# Side-chain swaps in an antibody Fv modelled against an S4 domain-containing protein

Target, an RNA-binding S4 domain-containing protein from Eubacteriales: MKQQISIDTPFIRLCDLLKYSGAAETGGQAKLVIQSGEVLVNGEVCTMRGKKLYHGDVAAYGGAEYEVCAPSSGSPAPEDPDTAAQPNTPHAGT

Starting Fv: VH: QVQLVQSGAEVKKPGSSVKVSCKASGGTLNNQAQSWVRQAPGQGLEWMGRIIRFLGETNYAQKFQGRVTITADKSTSTAYMELSSLRSEDTAVYYCARGPDGQFGESGRFAYWGQGTLVTVSS VL: DIQMTQSPSSVSASVGDRVTITCRASQGIEAYLAWYQQTPGKAPKLLIYAADRLASGVPSRFSGSGSGTDFTLTISSLQPEDFATYYCQQYSSVPATFGPGTKVDIK

Here is the predicted structure of the unmutated complex.
């Protein structure tokens, strides 16, 4: 399963990506899984929580892949479906 | 749509502190950076700092380092900016601002702005 | 820190005029450049992001161009509501920094 992670600035740190994508629930969980060697960046194990991921970089964890999408030279960021509708939708409980 | 609503105007004496609130509603209200930008009368825009809520991380402009504290309360969707040791040159409109929904950014472009809070520092 | 400059500092123009404002960054910021409009007494409003992308609800008479260090905002046919101050802002790196503003006044 491959997800696109849209960022508004040049990079996202690996720990931030895992939390922002929902792959990790907390910063502590993100730290743990990265430092234990469970996360790949572009096919290689990465244990650096602060690893900067740029447009086109791919993090892999837990059978999912997360591709960073950053507009850098005027390319559009992917538009999120249904973003305008979300204010009226109750957050699903977990 | 994201809406940012700030606390009301304040008049302060030099040497005191001010704490301005910014309540967010609507949108996805996710793990975005919440920034503070000020504008002195007749002057331009000046970024003060931001908090990334899900990391608890703050970053302050060097000019304000040591005087500004930015915090957030997830349960009320409210961010706060506290500026201490106030001087007359701190008289300004203080804005909270944040980036667009569905994108992560540490500083980001500011798609959403609060209405502004006038803080007047006079003796 | 990345310093931003703008030119001109002010411009006098008439309704229907084409207005061009330039912005320069002290180092390369690729396309991480935004433009804001501010009318007196109001918060800034995002006009352009990613150097050339129109924000939602912004009229098509506004356009942006540039990359690297040199950027331009163009208003193709000035309208009465466009008399305001315009700011550029880089968001390539922290701290975010703004240009000093360009005031567009009625001639």
């Amino acid at each position: 399963m491959k997800q696109q992670i849209s960022i508004d600035t040049p990079f996202i740190r690996l720990c931030d990506l895992l939390k922002y994508s929902g792959a990790a629930e907390t910063g502590g969980q993100a730290k743990l899984v990265i430092q234990s060697g469970e996360v790949l960046v572009n096919g290689e194990v990465c244990t650096m929580r602060g690893k900067k991921l740029y447009h086109g970089d791919v993090a892999a964890y837990g059978g999912a892949e997360y591709e960073v999408c950053a507009p850098s030279s005027g390319s559009p960021a992917p538009e999120d479906p249904d973003t305008a509708a979300q204010p009226n939708t109750p957050h699903a409980g977990t | 749509q994201v809406q940012l609503v700030q606390s009301g105007a304040e008049v302060k004496k030099p040497g005191s502190s001010v704490k301005v609130s910014c309540k967010a509603s609507g949108g996805t209200l996710n793990n975005q950076a919440q920034s503070w930008v000020r504008q002195a009368p007749g002057q331009g825009l000046e970024w003060m700092g931001r908090i990334i809520r899900f990391l608890g991380e703050t970053n302050y402009a060097q000019k304000f380092q040591g005087r500004v504290t930015i915090t957030a309360d997830k349960s009320t969707s409210t961010a706060y900016m506290e500026l201490s040791s106030l001087r007359s040159e701190d008289t300004a409109v203080y804005y909270c601002a944040r980036g667009p929904d569905g994108q992560f950014g540490e500083s980001g472009r500011f798609a959403y702005w609060g209405q502004g809070t006038l803080v007047t520092v006079s003796s | 820190d990345i310093q931003m400059t703008q030119s001109p500092s002010s411009v006098s123009a008439s309704v229907g005029d084409r207005v061009t404002i330039t912005c320069r960054a002290s180092q390369g910021i690729e396309a991480y450049l935004a433009w804001y409009q501010q009318t007196p007494g109001k918060a800034p409003k995002l006009l352009i992001y990613a150097a050339d992308r129109l924000a939602s609800g912004v009229p098509s008479r506004f356009s942006g161009s540039g990359s690297g260090t040199d950027f331009t905002l163009t208003i193709s046919s000035l309208q009465p509501e466009d008399f305001a101050t315009y700011y550029c802002q880089q968001y390539s790196s922290v701290p975010a920094t703004f240009g000093p503003g360009t005031k567009v006044d009625i001639k």

The site comprises target strand residue S6, the loop from I7 to R13, helical residues D16, K19 and Y20, and a further loop around A70 and S72. Initially, CDR-H3 lies along S6–D8, CDR-H1 and CDR-H2 face the helix, and VL covers T9, P10 and the far loop.

All structures and binding changes here are computed, not measured. Each mutant is built on, and compared with, the best design so far, called the parent sequence. Antibody residues carry a VH or VL prefix and are numbered sequentially along each chain; unprefixed residues belong to the target.

## 1. VH L55P

In the VH L55P mutant, predicted recognition of the target is poorer. The CDR-H2 leucine rests against D16 and K19, whereas the proline version yields no reliable docking. Proline is shorter and constrains the backbone, so it may fail to cover the helix. Leucine stays.

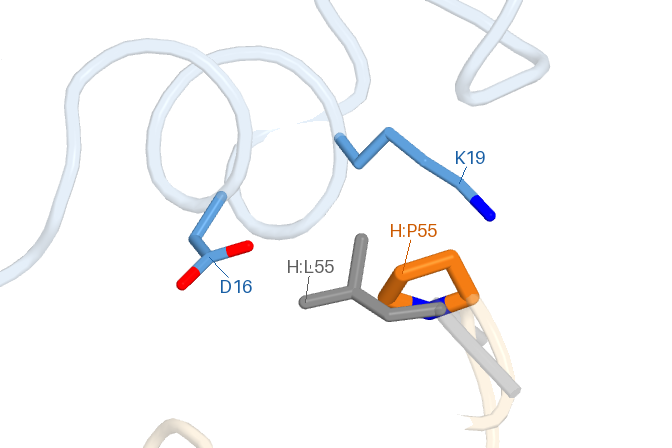
VH L55P beside target D16 and K19, with the old side chain gray, the new one orange and target residues blue. Each close-up shows one of several predicted models, with close polar atoms joined by dashes; some don't hold up in repeat predictions, and the text doesn't count them.

## 2. VH G108S

Versus the parent sequence, VH G108S is predicted to bind worse. This CDR-H3 glycine only grazes D8 and T9, and the mutant cannot be placed with confidence. So slight a contact explains little, though the loop may need glycine's small size or backbone freedom. The swap is dropped.

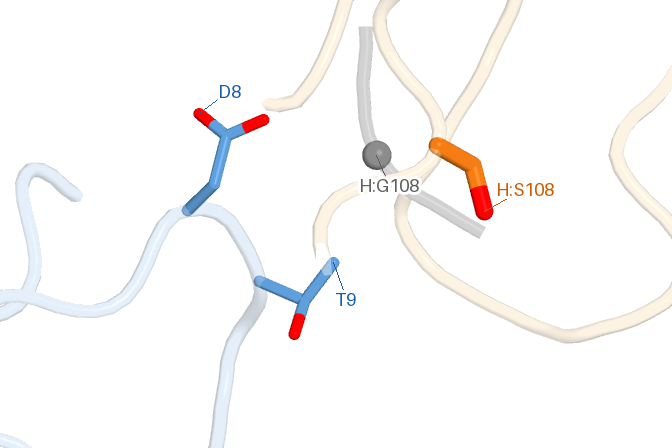
VH G108S near target D8 and T9.

## 3. VH F104K

With VH F104K, computed affinity falls below that of the parent sequence. The CDR-H3 phenylalanine forms main-chain hydrogen bonds with S6 and D8 while nestling against I7, I12, D16 and Y20. No dependable complex emerges with lysine. Its backbone could make the same bonds, so the likelier problem is a flexible, charged side chain in a largely hydrophobic patch. Phenylalanine remains.

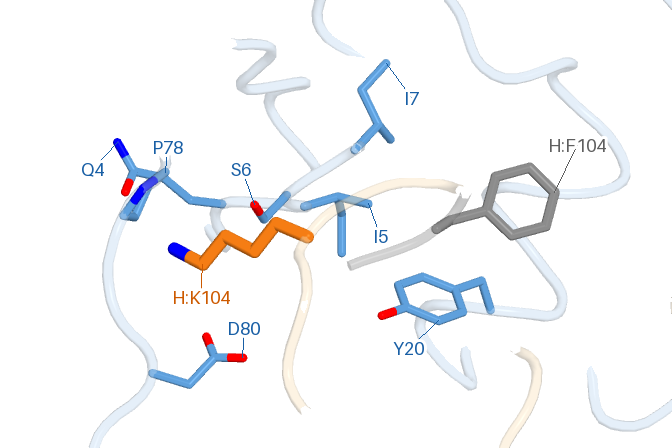
VH F104K with nearby target residues, including S6, I7 and Y20.

## 4. VH N31K

For predicted binding to the target, VH N31K is strongly beneficial. The CDR-H1 asparagine simply leans on Y20; lysine keeps that contact and adds a hydrogen bond to the Y20 backbone. Its long, amine-tipped side chain plausibly reaches a carbonyl that asparagine cannot. The pose also moves, costing VL A31 its contact with S73 and VL Y32 its bond to the P71 backbone. This mutant becomes the parent sequence.

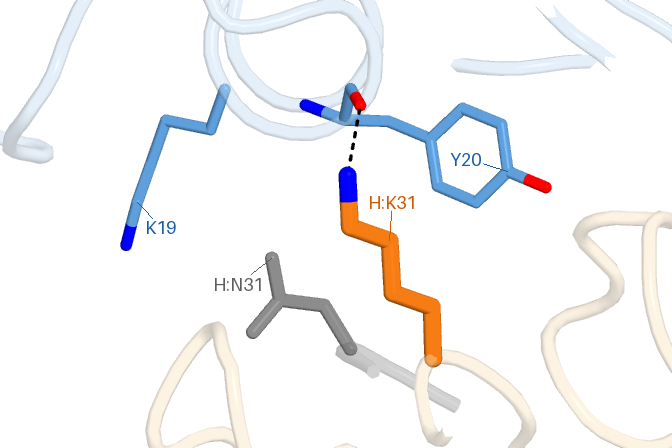
VH N31K beside target K19 and Y20.

## 5. VH L55G

According to the structural model, VH L55G greatly decreases binding to the target. Glycine removes the side chain that lay against D16 and K19, and the mutant's placement is uncertain. Together with proline, this suggests that the helix needs a sizeable nonpolar group here. Leucine is kept.

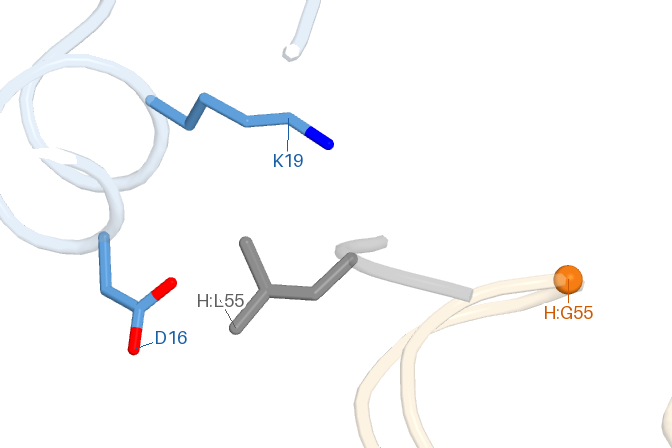
VH L55G near target D16 and K19.

## 6. VH T28F and VH E57L

In the mutant combining VH T28F and VH E57L, modelled recognition is far poorer. In the parent sequence, VH T28 of CDR-H1 hydrogen-bonds to D82 in the target's tail, and VH E57 of CDR-H2 forms a salt bridge with R13, despite lying near the like-charged D16. Neither hydrophobic replacement can supply those polar interactions, and no trustworthy pose results. Either swap could be responsible, and neither is retained.

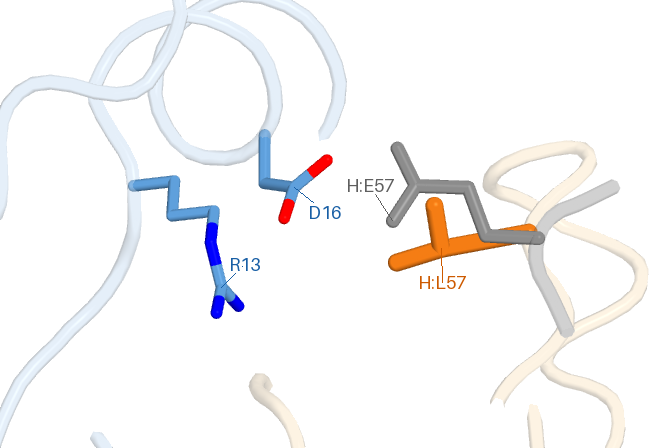
VH E57L near target R13 and D16.

## 7. VH E57A and VL Y91F

Versus the parent sequence, VH E57A with VL Y91F is expected to bind much worse. Alanine removes the carboxylate that pairs with R13, while phenylalanine strips the hydroxyl from a CDR-L3 tyrosine touching D8. The model finds no convincing arrangement. Loss of the glutamate is shared with the previous mutant and is a reasonable suspect, but the tyrosine swap may also contribute. Both are discarded.

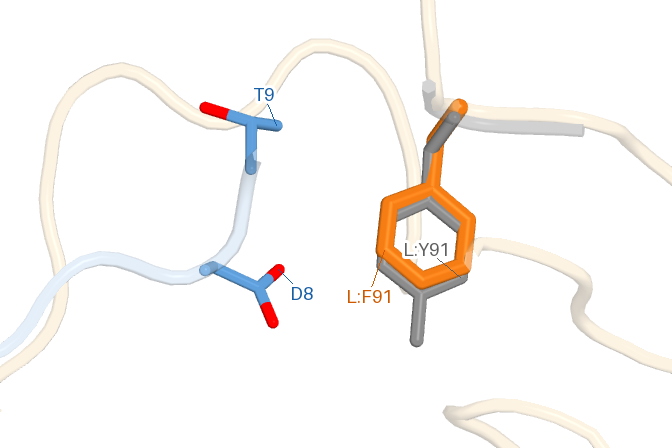
VL Y91F near target D8 and T9.

## 8. VH T28R and VL Y32L

With VH T28R and VL Y32L together, predicted affinity is sharply diminished. Arginine replaces the threonine bonded to D82, and leucine replaces a CDR-L1 ring lying across T9, P10 and S72. Arginine could in principle pair with the aspartate, but no reliable complex supports that idea. Lost aromatic surface may matter, although the two effects cannot be separated. The parent sequence stands.

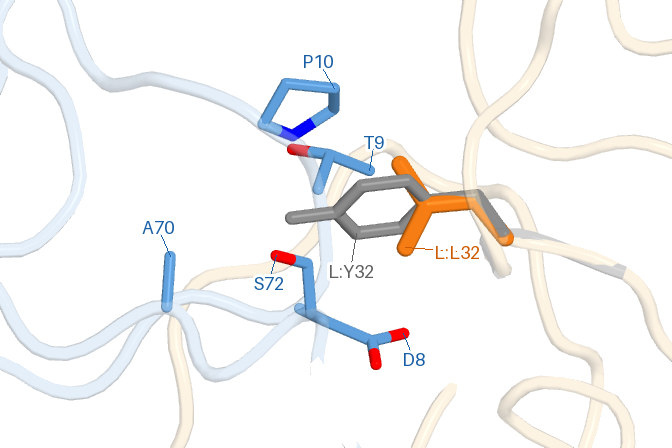
VL Y32L among target D8, T9, P10, A70 and S72.

## 9. VH L55K

For modelled binding, VH L55K is highly detrimental. The leucine's contacts with D16 and K19 give way to an unresolved pose. Lysine might complement D16, but it would also bring positive charge close to K19. With proline and glycine also faring worse, uncharged bulk appears to suit this position. Leucine stays.

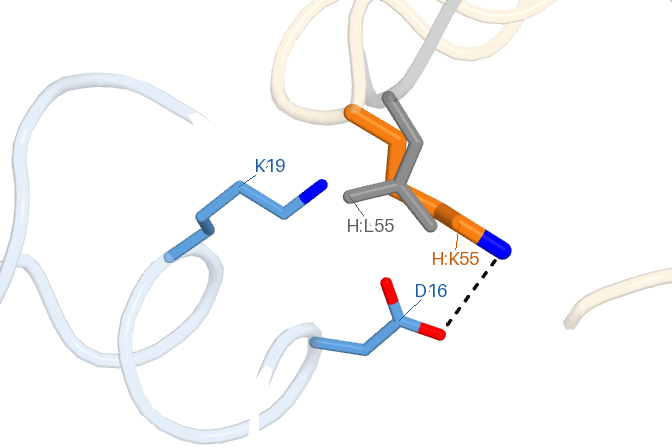
VH L55K beside target D16 and K19.

## 10. VL Y32N

According to the model, VL Y32N greatly weakens binding. Small, polar asparagine replaces the ring covering T9, P10 and S72, and the Fv no longer docks convincingly. This swap is made alone, so it shows the position's sensitivity directly. Aromatic rings stack well on proline, and losing that surface could account for the leucine mutant too. Tyrosine is retained.

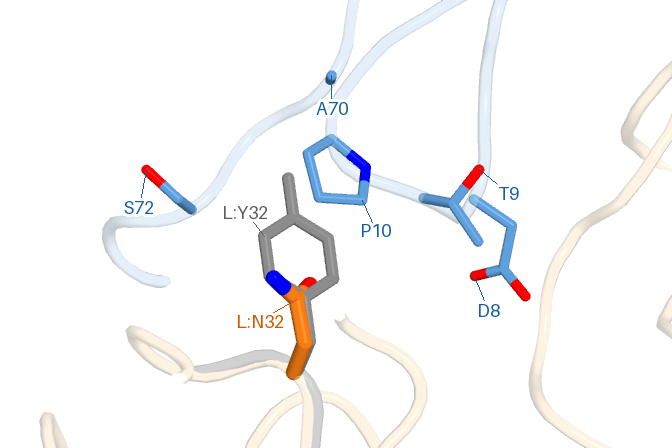
VL Y32N among target D8, T9, P10, A70 and S72.

## 11. VH E106I

In the VH E106I mutant, computed recognition is poorer. The CDR-H3 glutamate forms a salt bridge with R13 while sitting near D16; isoleucine merely brushes T9. In the shifted pose, VH Q103 and VH F104 gain backbone hydrogen bonds to Y20, but the VH Q103 bond to S6 and the VH R109 backbone bond to D8 disappear. Relieving repulsion from D16 apparently does not repay these losses. Glutamate remains.

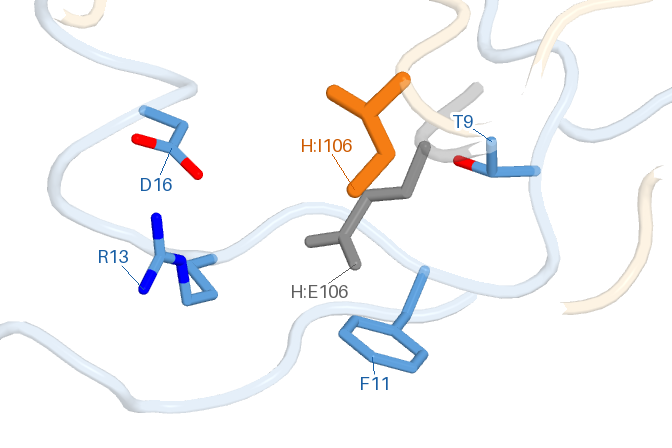
VH E106I with target T9, F11, R13 and D16.

## 12. VH K31Q

Versus the parent sequence, VH K31Q is predicted to bind less well. Glutamine still touches Y20 but, like the original asparagine, lacks the bond to its backbone. As the Fv resettles, VH Q103 trades its S6 bond for a backbone bond to Y20, and VL Y32 leaves S72. Both amides thus trail lysine, suggesting that its reach or charge matters. Lysine is kept.

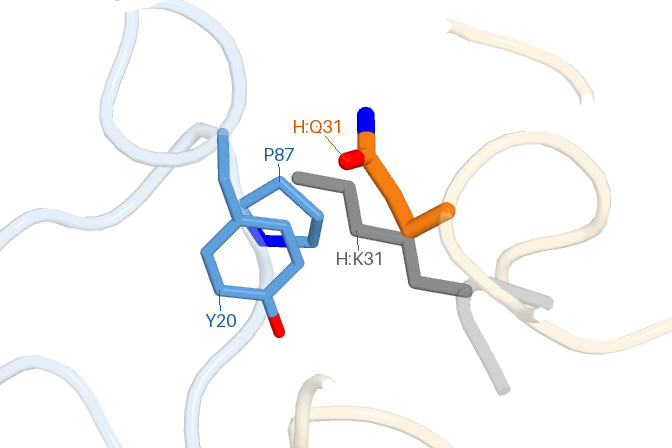
VH K31Q with target Y20 and P87.

## 13. VL S92Y

With VL S92Y, predicted affinity improves over the parent sequence. The CDR-L3 serine hardly reaches P10, whereas tyrosine settles against it, probably offering the proline a broad, flat surface. The pose adjusts: VH Q103 and VH F104 gain backbone bonds to Y20, and VH E106 meets T9. The gain comes despite loss of the VH E106 salt bridge with R13 and the VH R109 backbone bond to D8. The swap is carried forward.

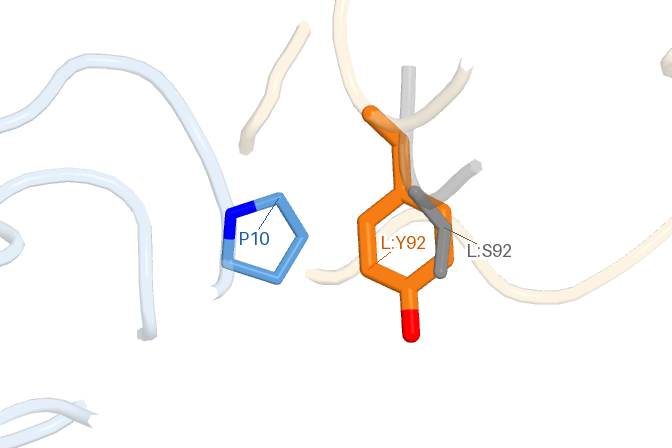
VL S92Y beside target P10.

## 14. VH F54I and VH G105T

For computed binding, the pairing of VH F54I and VH G105T is markedly beneficial. In CDR-H2, phenylalanine contacts K19 and Y20, while the smaller isoleucine touches only Y20. In CDR-H3, glycine skims D8 and T9, while threonine presses against D8 and hydrogen-bonds to its backbone.

The pose moves as well. VH L55 gains contact with Y20 and a backbone bond to K19, and VH F104 reaches T9. Meanwhile, the VH Q103 bond to Y20, the VH E106 contact with T9 and the VL A31 main-chain bond with S72 are lost. Threonine may secure the loop while isoleucine lets CDR-H2 sit closer, but neither can be credited alone. Both enter the parent sequence.

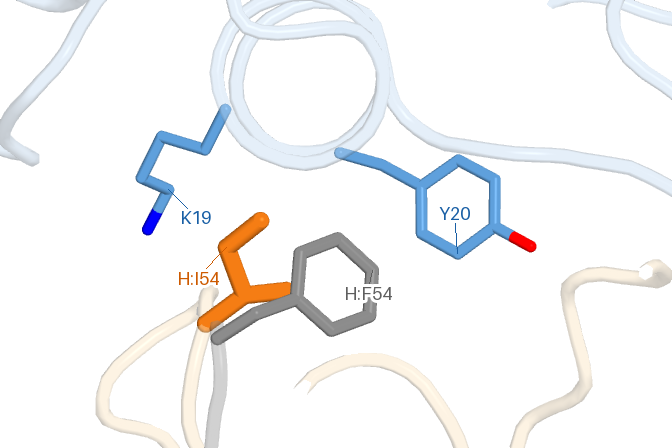
VH F54I beside target K19 and Y20.

## 15. VH Q103T

According to the structural model, VH Q103T leaves binding essentially unaffected. The CDR-H3 glutamine hydrogen-bonds to S6 and lies against S6 and D8. Threonine keeps the S6 bond, adds bonds to the S6 and D8 backbone, and links its own backbone to Y20. With the accompanying shift, VH E106 touches T9 and VH R109 leans on D8, but VH T105 loses its bond to D8. The changes seem to cancel, and glutamine stays.

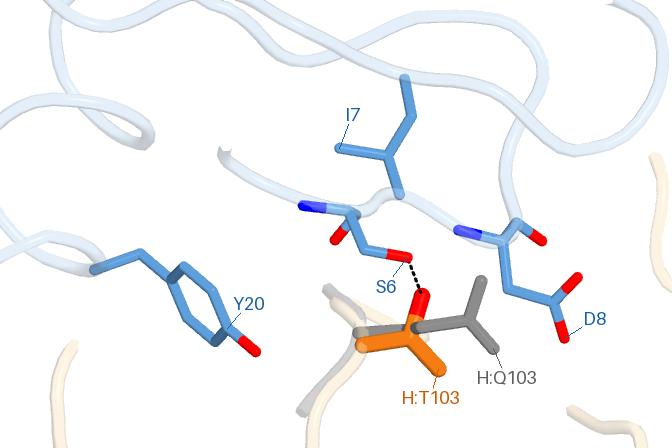
VH Q103T with target S6, I7, D8 and Y20.

## 16. VH E57V and VL R53S

In the mutant carrying VH E57V and VL R53S, predicted recognition is far poorer. VH E57, still near D16, now forms its salt bridge with K19, which valine cannot do. VL R53 in CDR-L2 has no persistent target contact in the parent sequence. The mutant gives no credible pose. Losing the acid is the more evident explanation, although it is never tested alone. Neither swap is kept.

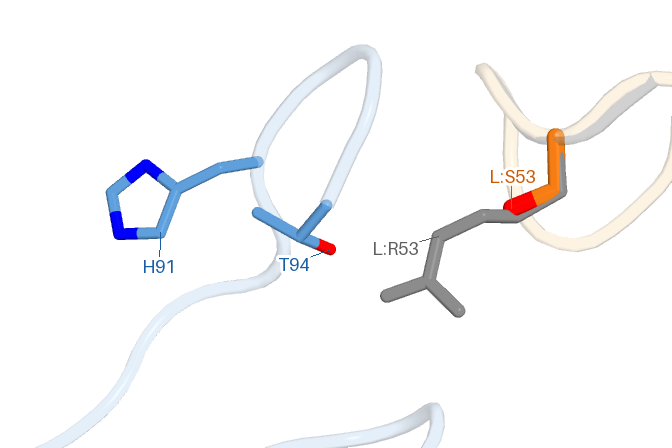
VL R53S with target H91 and T94.

## The resulting design and what the target favors

The best design is mutant 14, which carries VH N31K, VH F54I, VH G105T and VL S92Y. It has a confidently modelled interface and is predicted to bind far better than the starting Fv.

Final Fv: VH: QVQLVQSGAEVKKPGSSVKVSCKASGGTLNKQAQSWVRQAPGQGLEWMGRIIRILGETNYAQKFQGRVTITADKSTSTAYMELSSLRSEDTAVYYCARGPDGQFTESGRFAYWGQGTLVTVSS VL: DIQMTQSPSSVSASVGDRVTITCRASQGIEAYLAWYQQTPGKAPKLLIYAADRLASGVPSRFSGSGSGTDFTLTISSLQPEDFATYYCQQYYSVPATFGPGTKVDIK

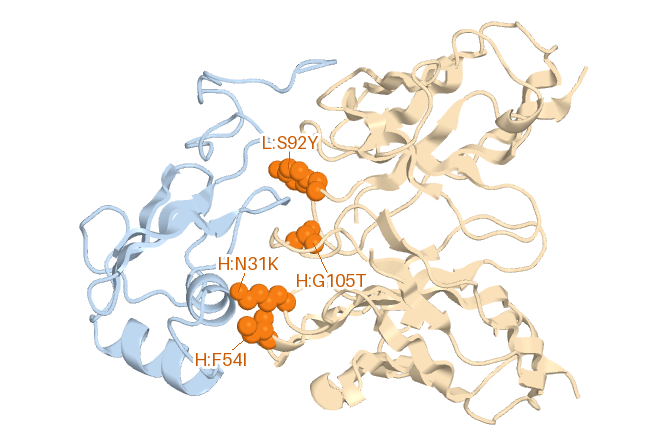
The whole final complex, with the target pale blue, the Fv pale orange and side chains that differ from the start as orange spheres.

The predictions favor a CDR-H3 that pairs its backbone with S6 and D8 and sets the aromatic VH F104 against I7, I12 and Y20. Around it, VH 103 accepts either glutamine or threonine as a hydrogen-bonding partner for S6, and VH 108 prefers glycine to serine. Glutamate is favored over isoleucine at VH 106 and pairs with R13 again in the final model, where VH R109 pairs with D8.

Along the helix, the models favor lysine at VH 31 to reach the Y20 backbone and leucine at VH 55 to cover D16 and K19. VH I54 and VH T105 are supported only as a pair, and the case for an acid at VH 57 rests on double mutants. At P10, the preference is for aromatic surface from tyrosines at VL 32 and VL 92.

The changes to avoid, by these predictions, are lysine at VH 104, shrinking or charging VH 55, giving up the ring at VL 32, and replacing the interface glutamates with nonpolar residues merely because they lie near D16.